# Edits to a nanobody against an Aspergillus DUF7587 protein

The target is a DUF7587 domain-containing protein from Aspergillus.

Target sequence, possibly a single domain: MPSWESGRFVYRVESDHSRAQMIEDLGILSEGNQWVPFRPQDWRQRSDLQVELWVHLNWGNRRPTAFISTSSDREWAFHEAKRRRRAGETNVRVHMIDASRLGAYRSREGHKVTVMKLDTWLNVAKTYLPEYADFPCSENEYLFLHCIPEDLIVKTWWW

Starting nanobody, numbered sequentially like the target: QVQLVETGGGLVQTGGSLRLSCKASGRTSSIKMYGWFRQAPGKERDFVAKIVGNGLFSTYADSVKGRFTISRDNASNMVYLLMNNLKPEDTAVYYCAASTRLRRYSRSPSSYDYWGQGTQVTVSS

Backbone model:
């Protein structure tokens, strides 16, 4: 995204069929509860992060993870919402999330935020996804760790 | 399959402090949310504070924000409520609660599956 825009936004499509759910006063919480470091200090912590990333990005038979995927591609998000609505999912919505600040920080209301671009997560973990012919390394994908706090959700559209 | 026991209640003067403790036992690894609630005589159970089971996120009722702190000790399966600058209107029976699901309306008592017996907090003028 061009840096001259007024802030950076990422988008998440949800429905009643989504794994992650909005929790009053908190926001969107990850389905998995694994404690994963955002800045690994040793080989064990790095291994834990690598495994969590790999599981999250494996679209097959995967367990819940501590990550929550978002996309900076607004047009993709709206197209995906239409697709889910056509497939019969209920209460389909797109959340617009303030991602103007990345890394690990505290939101305006004091909530812990950890969000980075997928490429940055892979670099922090010192890992590379195997080159899959069919797996795109999404330049638009941003991962939140554990929670997308409610005060970062600036707009929601329903479909 | 989950038991909760509160301790730490008592009598304190206005402006004083107390720390309530809640020990969880049984299948505690399945707990997704802990809450503290309080009930004054003749009133409904009111939300005080909640913390996600992994200890990372917490929130408070407006009436206690800045005075109370909820925390969790992962190693000991303890949940605490530190109450500072206590006022007579904080007088109530305080209950620890737990849920094995993340529920949308987590300020509601109906969202919690397990409850302690309660501990009395009395704040004198």
């Amino acid at each position: 995204m061009p840096s001259w825009e007024s802030g950076r936004f990422v988008y998440r499509v949800e429905s009643d069929h989504s794994r992650a759910q909005m929790i009053e006063d908190l926001g969107i919480l990850s389905e998995g509860n694994q404690w994963v470091p955002f800045r690994p200090q040793d080989w064990r912590q790095r291994s834990d992060l690598q495994v969590e990333l790999w599981v999250h990005l494996n679209w097959g038979n995967r367990r819940p993870t501590a990550f929550i995927s978002t996309s900076s591609d607004r047009e993709w998000a709206f197209h995906e919402a239409k697709r889910r609505r056509r497939a019969g999912e209920t209460n389909v919505r797109v959340h617009m999330i303030d991602a103007s600040r990345l890394g690990a920080y505290r939101s305006r209301e004091g909530h812990k935020v950890t969000v980075m671009k997928l490429d940055t997560w892979l670099n922090v973990a010192k890992t590379y996804l195997p080159e899959y012919a069919d797996f795109p390394c999404s330049e638009n994908e941003y991962l939140f760790l554990h929670c997308i706090p409610e005060d970062l959700i600036v707009k929601t559209w329903w479909w | 399959q989950v038991q909760l026991v509160e301790t730490g209640g008592g009598l304190v003067q206005t402006g004083g402090s107390l720390r309530l403790s809640c020990k969880a036992s049984g299948r505690t690894s399945s707990i997704k949310m802990y809450g503290w609630f309080r009930q004054a005589p003749g009133k409904e159970r009111d939300f005080v504070a909640k913390i996600v089971g992994n200890g990372l996120f917490s929130t408070y009722a407006d009436s206690v924000k800045g005075r109370f702190t909820i925390s969790r000790d992962n190693a000991s399966n303890m949940v605490y409520l530190l109450m500072n600058n206590l006022k007579p209107e904080d007088t109530a029976v305080y209950y620890c609660a737990a849920s094995t699901r993340l529920r949308r309306y987590s300020r509601s008592p109906s969202s919690y599956d397990y409850w302690g017996q309660g501990t009395q907090v009395t704040v004198s003028s």

All structures and effects on binding described here come from computation, and none has been measured.

## Step 1: R107Y

With R107Y in CDR3, the nanobody is predicted to bind worse, and the edit is dropped. Binder R107 forms a salt bridge with target D25 and a backbone hydrogen bond to target E24, packing against both. Tyrosine cannot supply the positive charge, which may explain the decline, but the variant has no reliable pose to inspect.

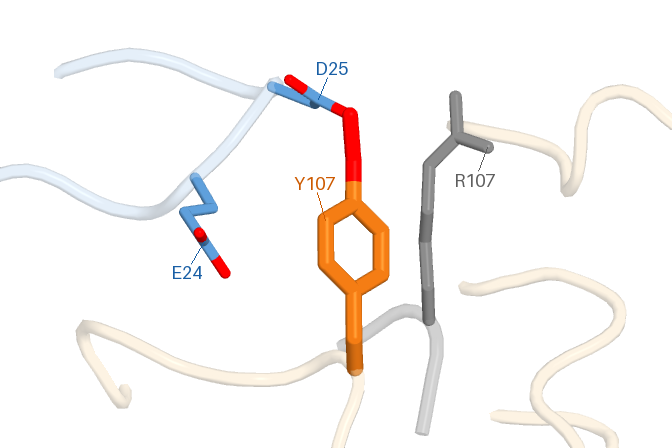
R107Y beside target E24 and D25, with the old side chain in gray, the new one in orange and target residues in blue. In every panel, a dashed line is a polar contact in that particular model; the description keeps to bonds found in a majority of the models.

## Step 2: K32R

K32R in CDR1 raises computed binding sharply, giving a new best design so far. The lysine only grazes target E31 and N33, whereas the arginine hydrogen-bonds to the backbone of target S30 and E31 and packs against N33. Binder N54 also gains a backbone hydrogen bond to N33. Arginine's broad guanidinium group can donate to neighboring carbonyls at once, which probably suits this loop.

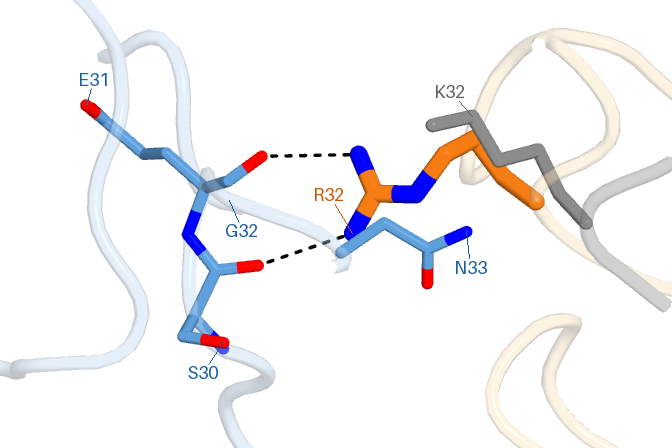
K32R beside target S30, E31, G32 and N33.

## Step 3: R32K and D113N

Combining R32K with D113N in CDR3 ranks far lower, and neither is kept. The variant cannot be placed on the target with confidence. Reverting to lysine gives up the arginine that bonds to target S30 and E31, a likely cost. Binder D113 has no consistent target contact, so any effect of neutralizing it is presumably indirect.

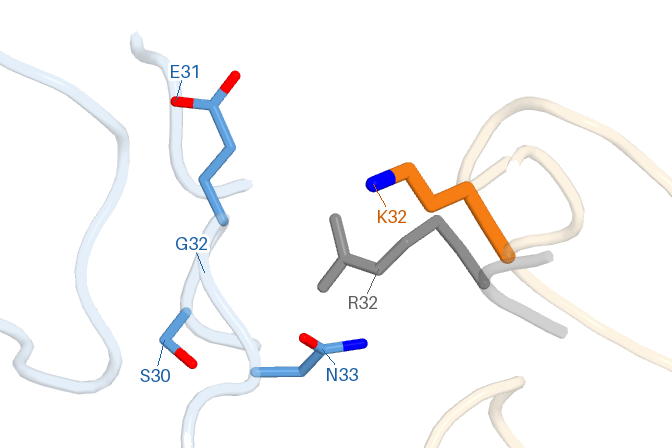
R32K beside target S30, E31, G32 and N33.

## Step 4: L102I

The CDR3 edit L102I is predicted to bind much worse and is discarded. Both isomers pack against target I23 and L29. Elsewhere, binder M33 gains contact with target I23 and binder F57 with target K112, while binder K50 stops packing on target D25. Isoleucine branches closer to the backbone and may shift the fit, although these contacts do not account for so large a drop.

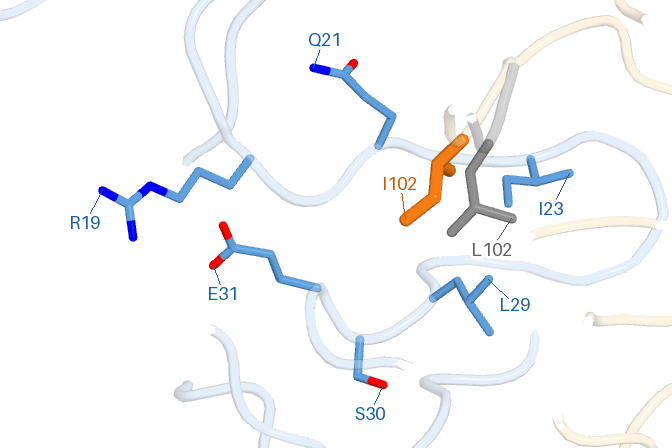
L102I among target R19, Q21, I23, L29, S30 and E31.

## Step 5: R103T and Y105F

Computed binding goes down with R103T and Y105F, both in CDR3, so the best design so far is unchanged. Before and after, binder position 103 only brushes target I23, and position 105 only brushes target E24. Neighboring binder L102 loses its packing on I23, suggesting a shift in the loop that cannot be assigned to either edit.

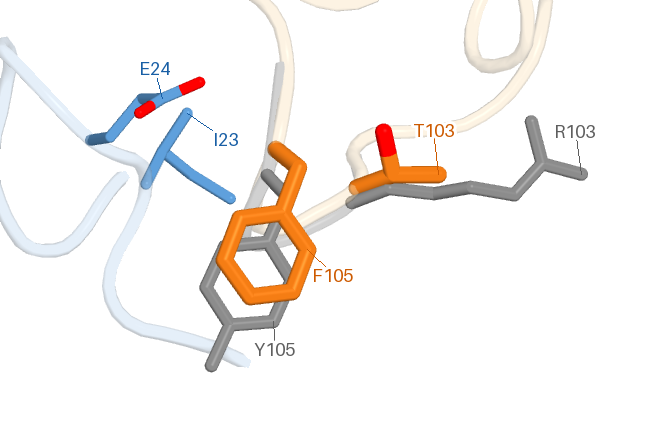
R103T and Y105F near target I23 and E24.

## Step 6: R103L

R103L alone ranks far lower and is rejected. Binder R103 makes only marginal contact with target I23, and the leucine variant yields no trustworthy pose, so contacts leave the result unexplained. Given that threonine also appears in a lower-ranked design, the arginine may matter through its charge or its influence on CDR3 shape.

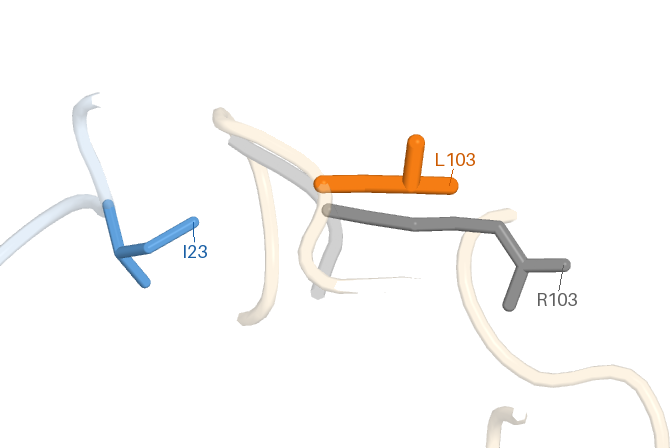
R103L near target I23.

## Step 7: R32Y, F57W and R107S

The design carrying R32Y, F57W and R107S is predicted to bind worse and is set aside. Binder Y32 hydrogen-bonds to target S30 and N33 but lacks the arginine's bond to E31. In CDR2, W57 keeps target C147 while trading L29 and H146 for target S107. The new serine in CDR3 still touches target E24, without the earlier hydrogen bond or the salt bridge to D25.

Binder N54, L56 and S58 gain contacts with target N33, H111 and E109, respectively, but binder K50 loses D25 and V52 loses L29. The loss of charge pairing at D25 is a plausible cause, though no edit is isolated.

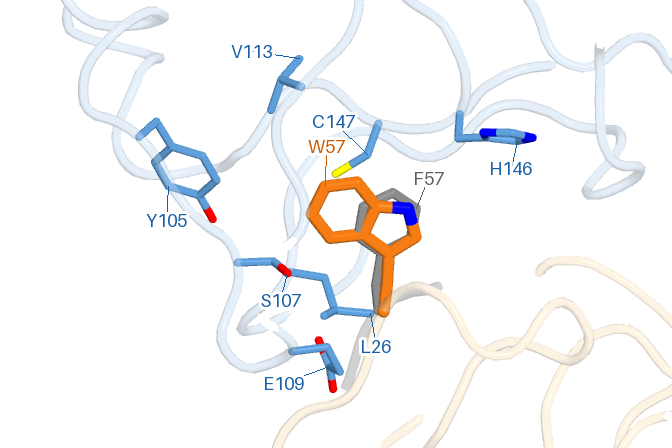
F57W among target L26, Y105, S107, E109, V113, H146 and C147.

## Step 8: N54L, S58G and L102P

Together, N54L, S58G and L102P lower computed binding, and none is retained. In CDR2, L54 spreads across target N33, Q34 and W35 but lacks the backbone hydrogen bond to N33, while G58 gives up a faint contact with target L26. P102 still packs on target I23 and L29.

Binder R32 gains a hydrogen bond to N33 and V52 reaches L26, but binder L56 loses target W35 and F57 loses target H146. Glycine and proline both alter backbone flexibility, which may contribute to this rearrangement.

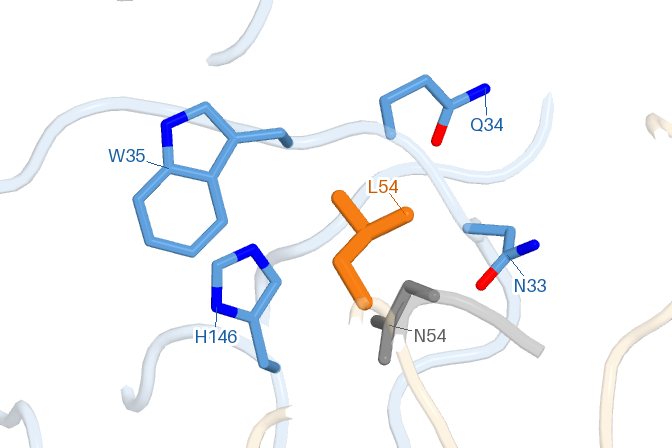
N54L beside target N33, Q34, W35 and H146.

## Step 9: F57Y and R104F

With F57Y and R104F, the nanobody is predicted to bind better and becomes the best design so far. Binder Y57 keeps the packing on target H146 and C147, leaves L29, and both packs against target K112 and hydrogen-bonds to its backbone, probably through the added hydroxyl.

In CDR3, F104 preserves the backbone-to-backbone hydrogen bond with target E24 and adds packing on M22, I23 and E24. It also removes a positive charge close to target R93. Either edit, or both, could supply the gain.

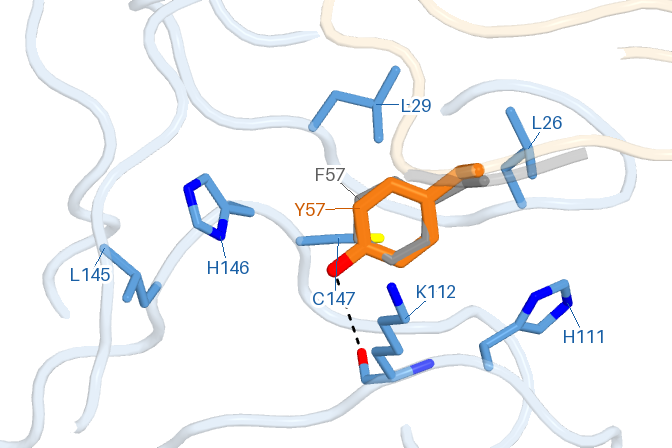
F57Y among target L26, L29, H111, K112, L145, H146 and C147.

## Step 10: I31Q and L56I

Computed binding falls steeply with I31Q and L56I, and the pair is dropped. In CDR1, binder I31 makes a backbone hydrogen bond to target N33, which Q31 scarcely reaches. In CDR2, I56 packs on target W35 and H146 as leucine does. The lost bond is the visible change, but a poorer fit of isoleucine could also contribute.

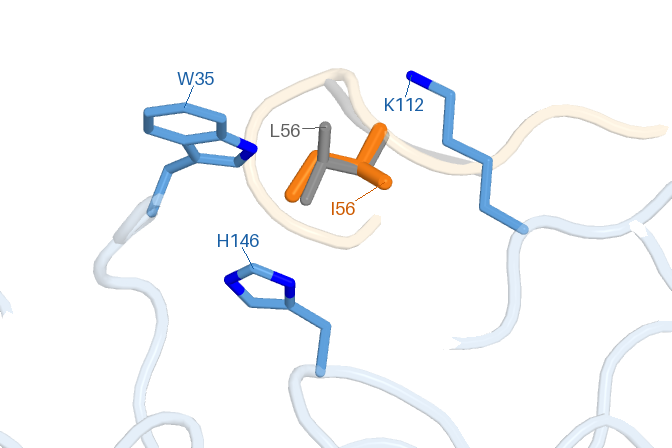
L56I beside target W35, K112 and H146.

## Step 11: V52F

V52F in CDR2 ranks much lower and is not carried forward. Valine touches target L29, and phenylalanine extends that packing to I23 and L26, but binder N54 loses its backbone hydrogen bond to target N33. The ring may be too bulky, gaining hydrophobic contact at the price of displacing its own loop.

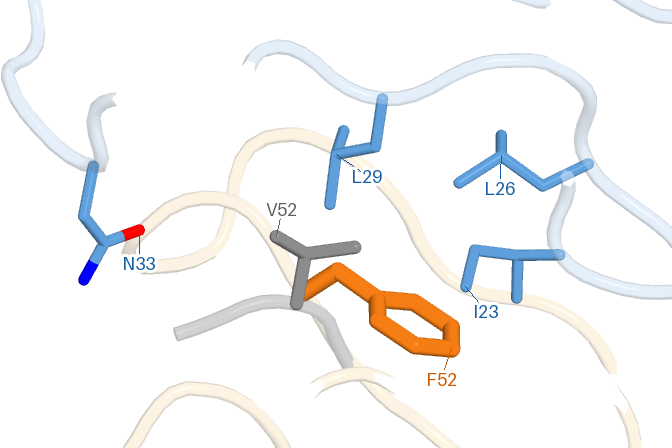
V52F beside target I23, L26, L29 and N33.

## Step 12: T59Y

The CDR2 edit T59Y is predicted to bind worse, leaving the best design so far in place. Threonine packs on target D25 and L26, and tyrosine retains only D25. Binder Y57 picks up L26 but loses its packing and hydrogen bond with target K112, and binder K50 loses L26.

A new hydrogen bond from binder N54 to the target N33 backbone and a salt bridge from binder R107 to target E24 evidently do not compensate. The large side chain probably crowds its neighbors.

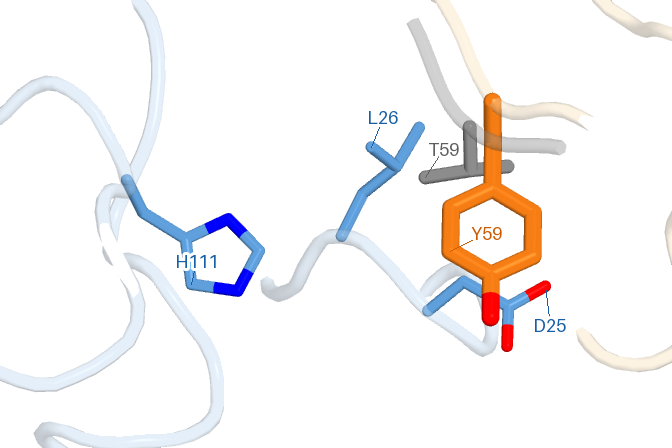
T59Y beside target D25, L26 and H111.

## Step 13: L56R and Y105R

Introducing L56R and Y105R sends computed binding far down, and both are discarded. No dependable pose emerges. Binder L56 packs between target W35 and H146, where a long, charged side chain may fit poorly, while binder Y105 has little contact with target E24 to lose. Their separate effects are unknown.

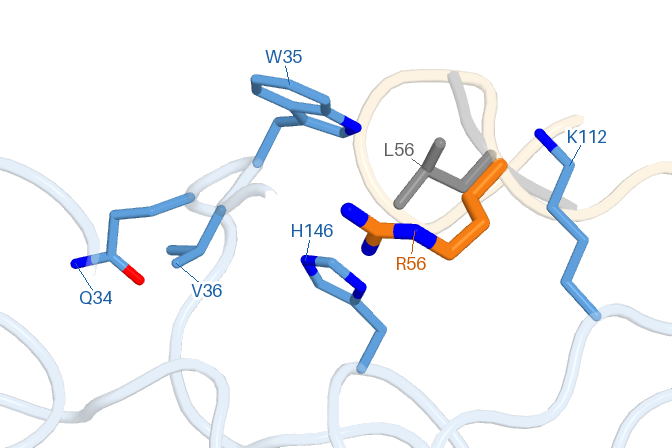
L56R, with the variant overlaid on the earlier design's pose, near target Q34, W35, V36, K112 and H146.

## Step 14: T59S, Y105E and S106T

The combination of T59S, Y105E and S106T ranks higher and is adopted as the best design so far. Binder S59 stays against target D25 and now hydrogen-bonds to it, while Y57 takes over its packing on target L26. In CDR3, T106 keeps the backbone hydrogen bond to target E24 and adds packing on I23, plausibly through its extra methyl group. Binder E105 remains peripheral to E24. The contacts point to positions 59 and 106, without isolating either.

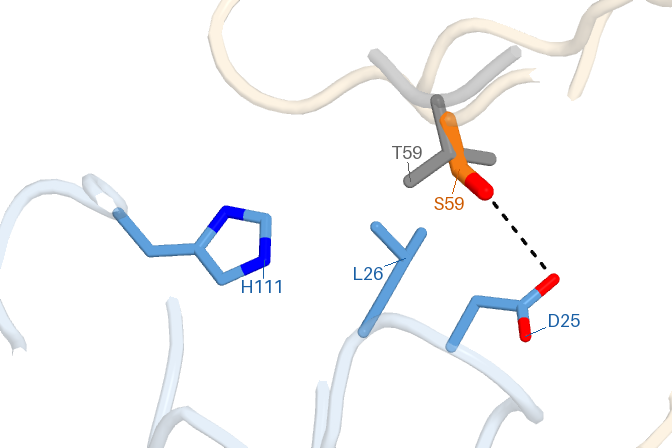
T59S beside target D25, L26 and H111.

## Step 15: V52S and E105H

V52S with E105H leaves computed binding about the same, and the pair is not adopted. Binder S52 largely withdraws from target L29, but Y57 gains contact with it, perhaps making up the difference. Binder H105, like the glutamate, only skims target E24. Position 52 appears to tolerate a smaller side chain more readily than a larger one.

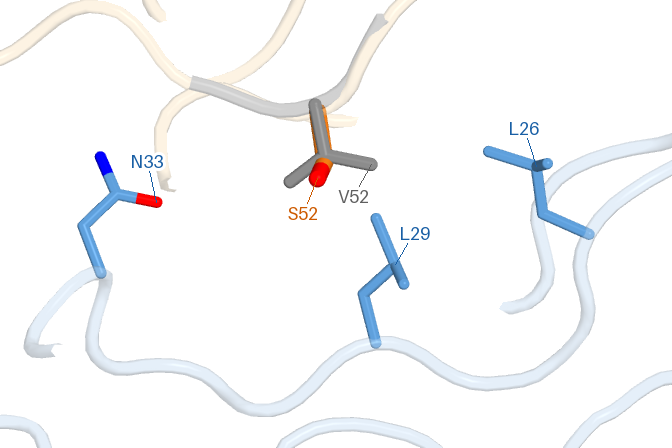
V52S beside target L26, L29 and N33.

## Step 16: I31V, Y57N and E105D

With I31V, Y57N and E105D, the nanobody is predicted to bind far worse, and the edits are dropped. Binder V31 keeps the backbone hydrogen bond to target N33, and D105 stays marginal to target E24. N57 retains only target C147, losing L26, H146 and all contact with K112. Binder T106 and R107 also lose their backbone hydrogen bonds to E24. Removing the aromatic ring is the likeliest cause, although it is not tested alone.

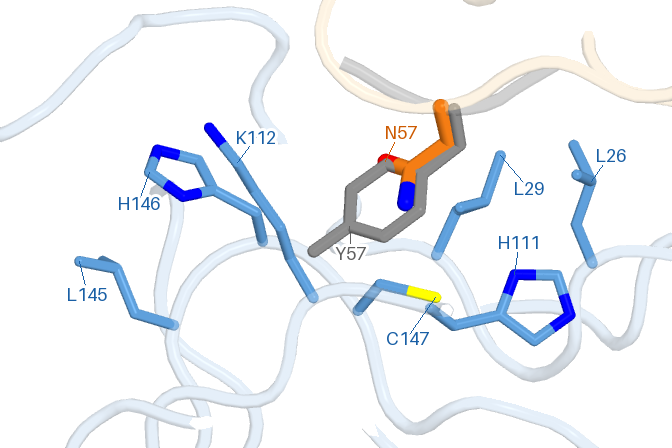
Y57N among target L26, L29, H111, K112, L145, H146 and C147.

## The final design

The best design overall comes from step 14 and carries K32R, F57Y, T59S, R104F, Y105E and S106T. It is predicted to bind far better than the starting nanobody, with moderate confidence in the modelled interface.

Final sequence: QVQLVETGGGLVQTGGSLRLSCKASGRTSSIRMYGWFRQAPGKERDFVAKIVGNGLYSSYADSVKGRFTISRDNASNMVYLLMNNLKPEDTAVYYCAASTRLRFETRSPSSYDYWGQGTQVTVSS

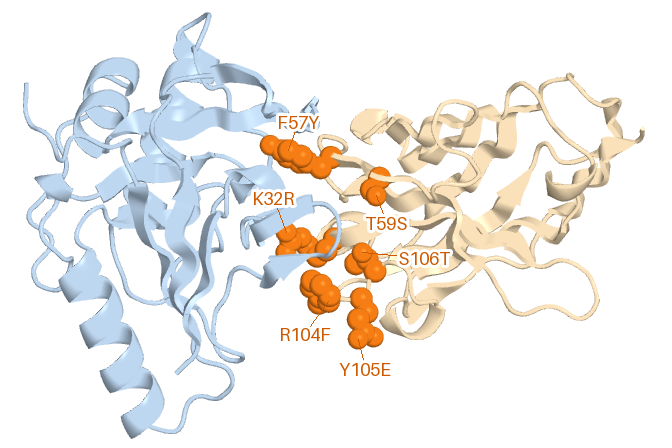
The final complex, with the target in pale blue, the binder in pale orange and side chains that differ from the start as orange spheres.

## What the target wants from a binder

The predictions favor hydrogen bonds to the target's loops, supported by closely fitted packing. Target E24 and D25 pair with positive side chains at binder 50 and 107, a small hydroxyl at 59 and the CDR3 backbone. The target loop from S30 to N33 favors arginine at binder 32, the clearest single gain, alongside backbone bonds involving binder 31 and 54.

Target Q21 to I23 and L29 are covered by binder L102, F104 and T106. Leucine at binder 56 suits target W35 and H146, and tyrosine at 57 spans target L26, K112, H146 and C147. Support for these choices, apart from L102, comes from combined edits.

The predictions disfavor bulky rings at binder 52 and 59, isoleucine at 102, and replacing R103 or R107. Extra contact is of little use when it displaces existing hydrogen bonds, and even a residue with almost no target contact can be costly to change.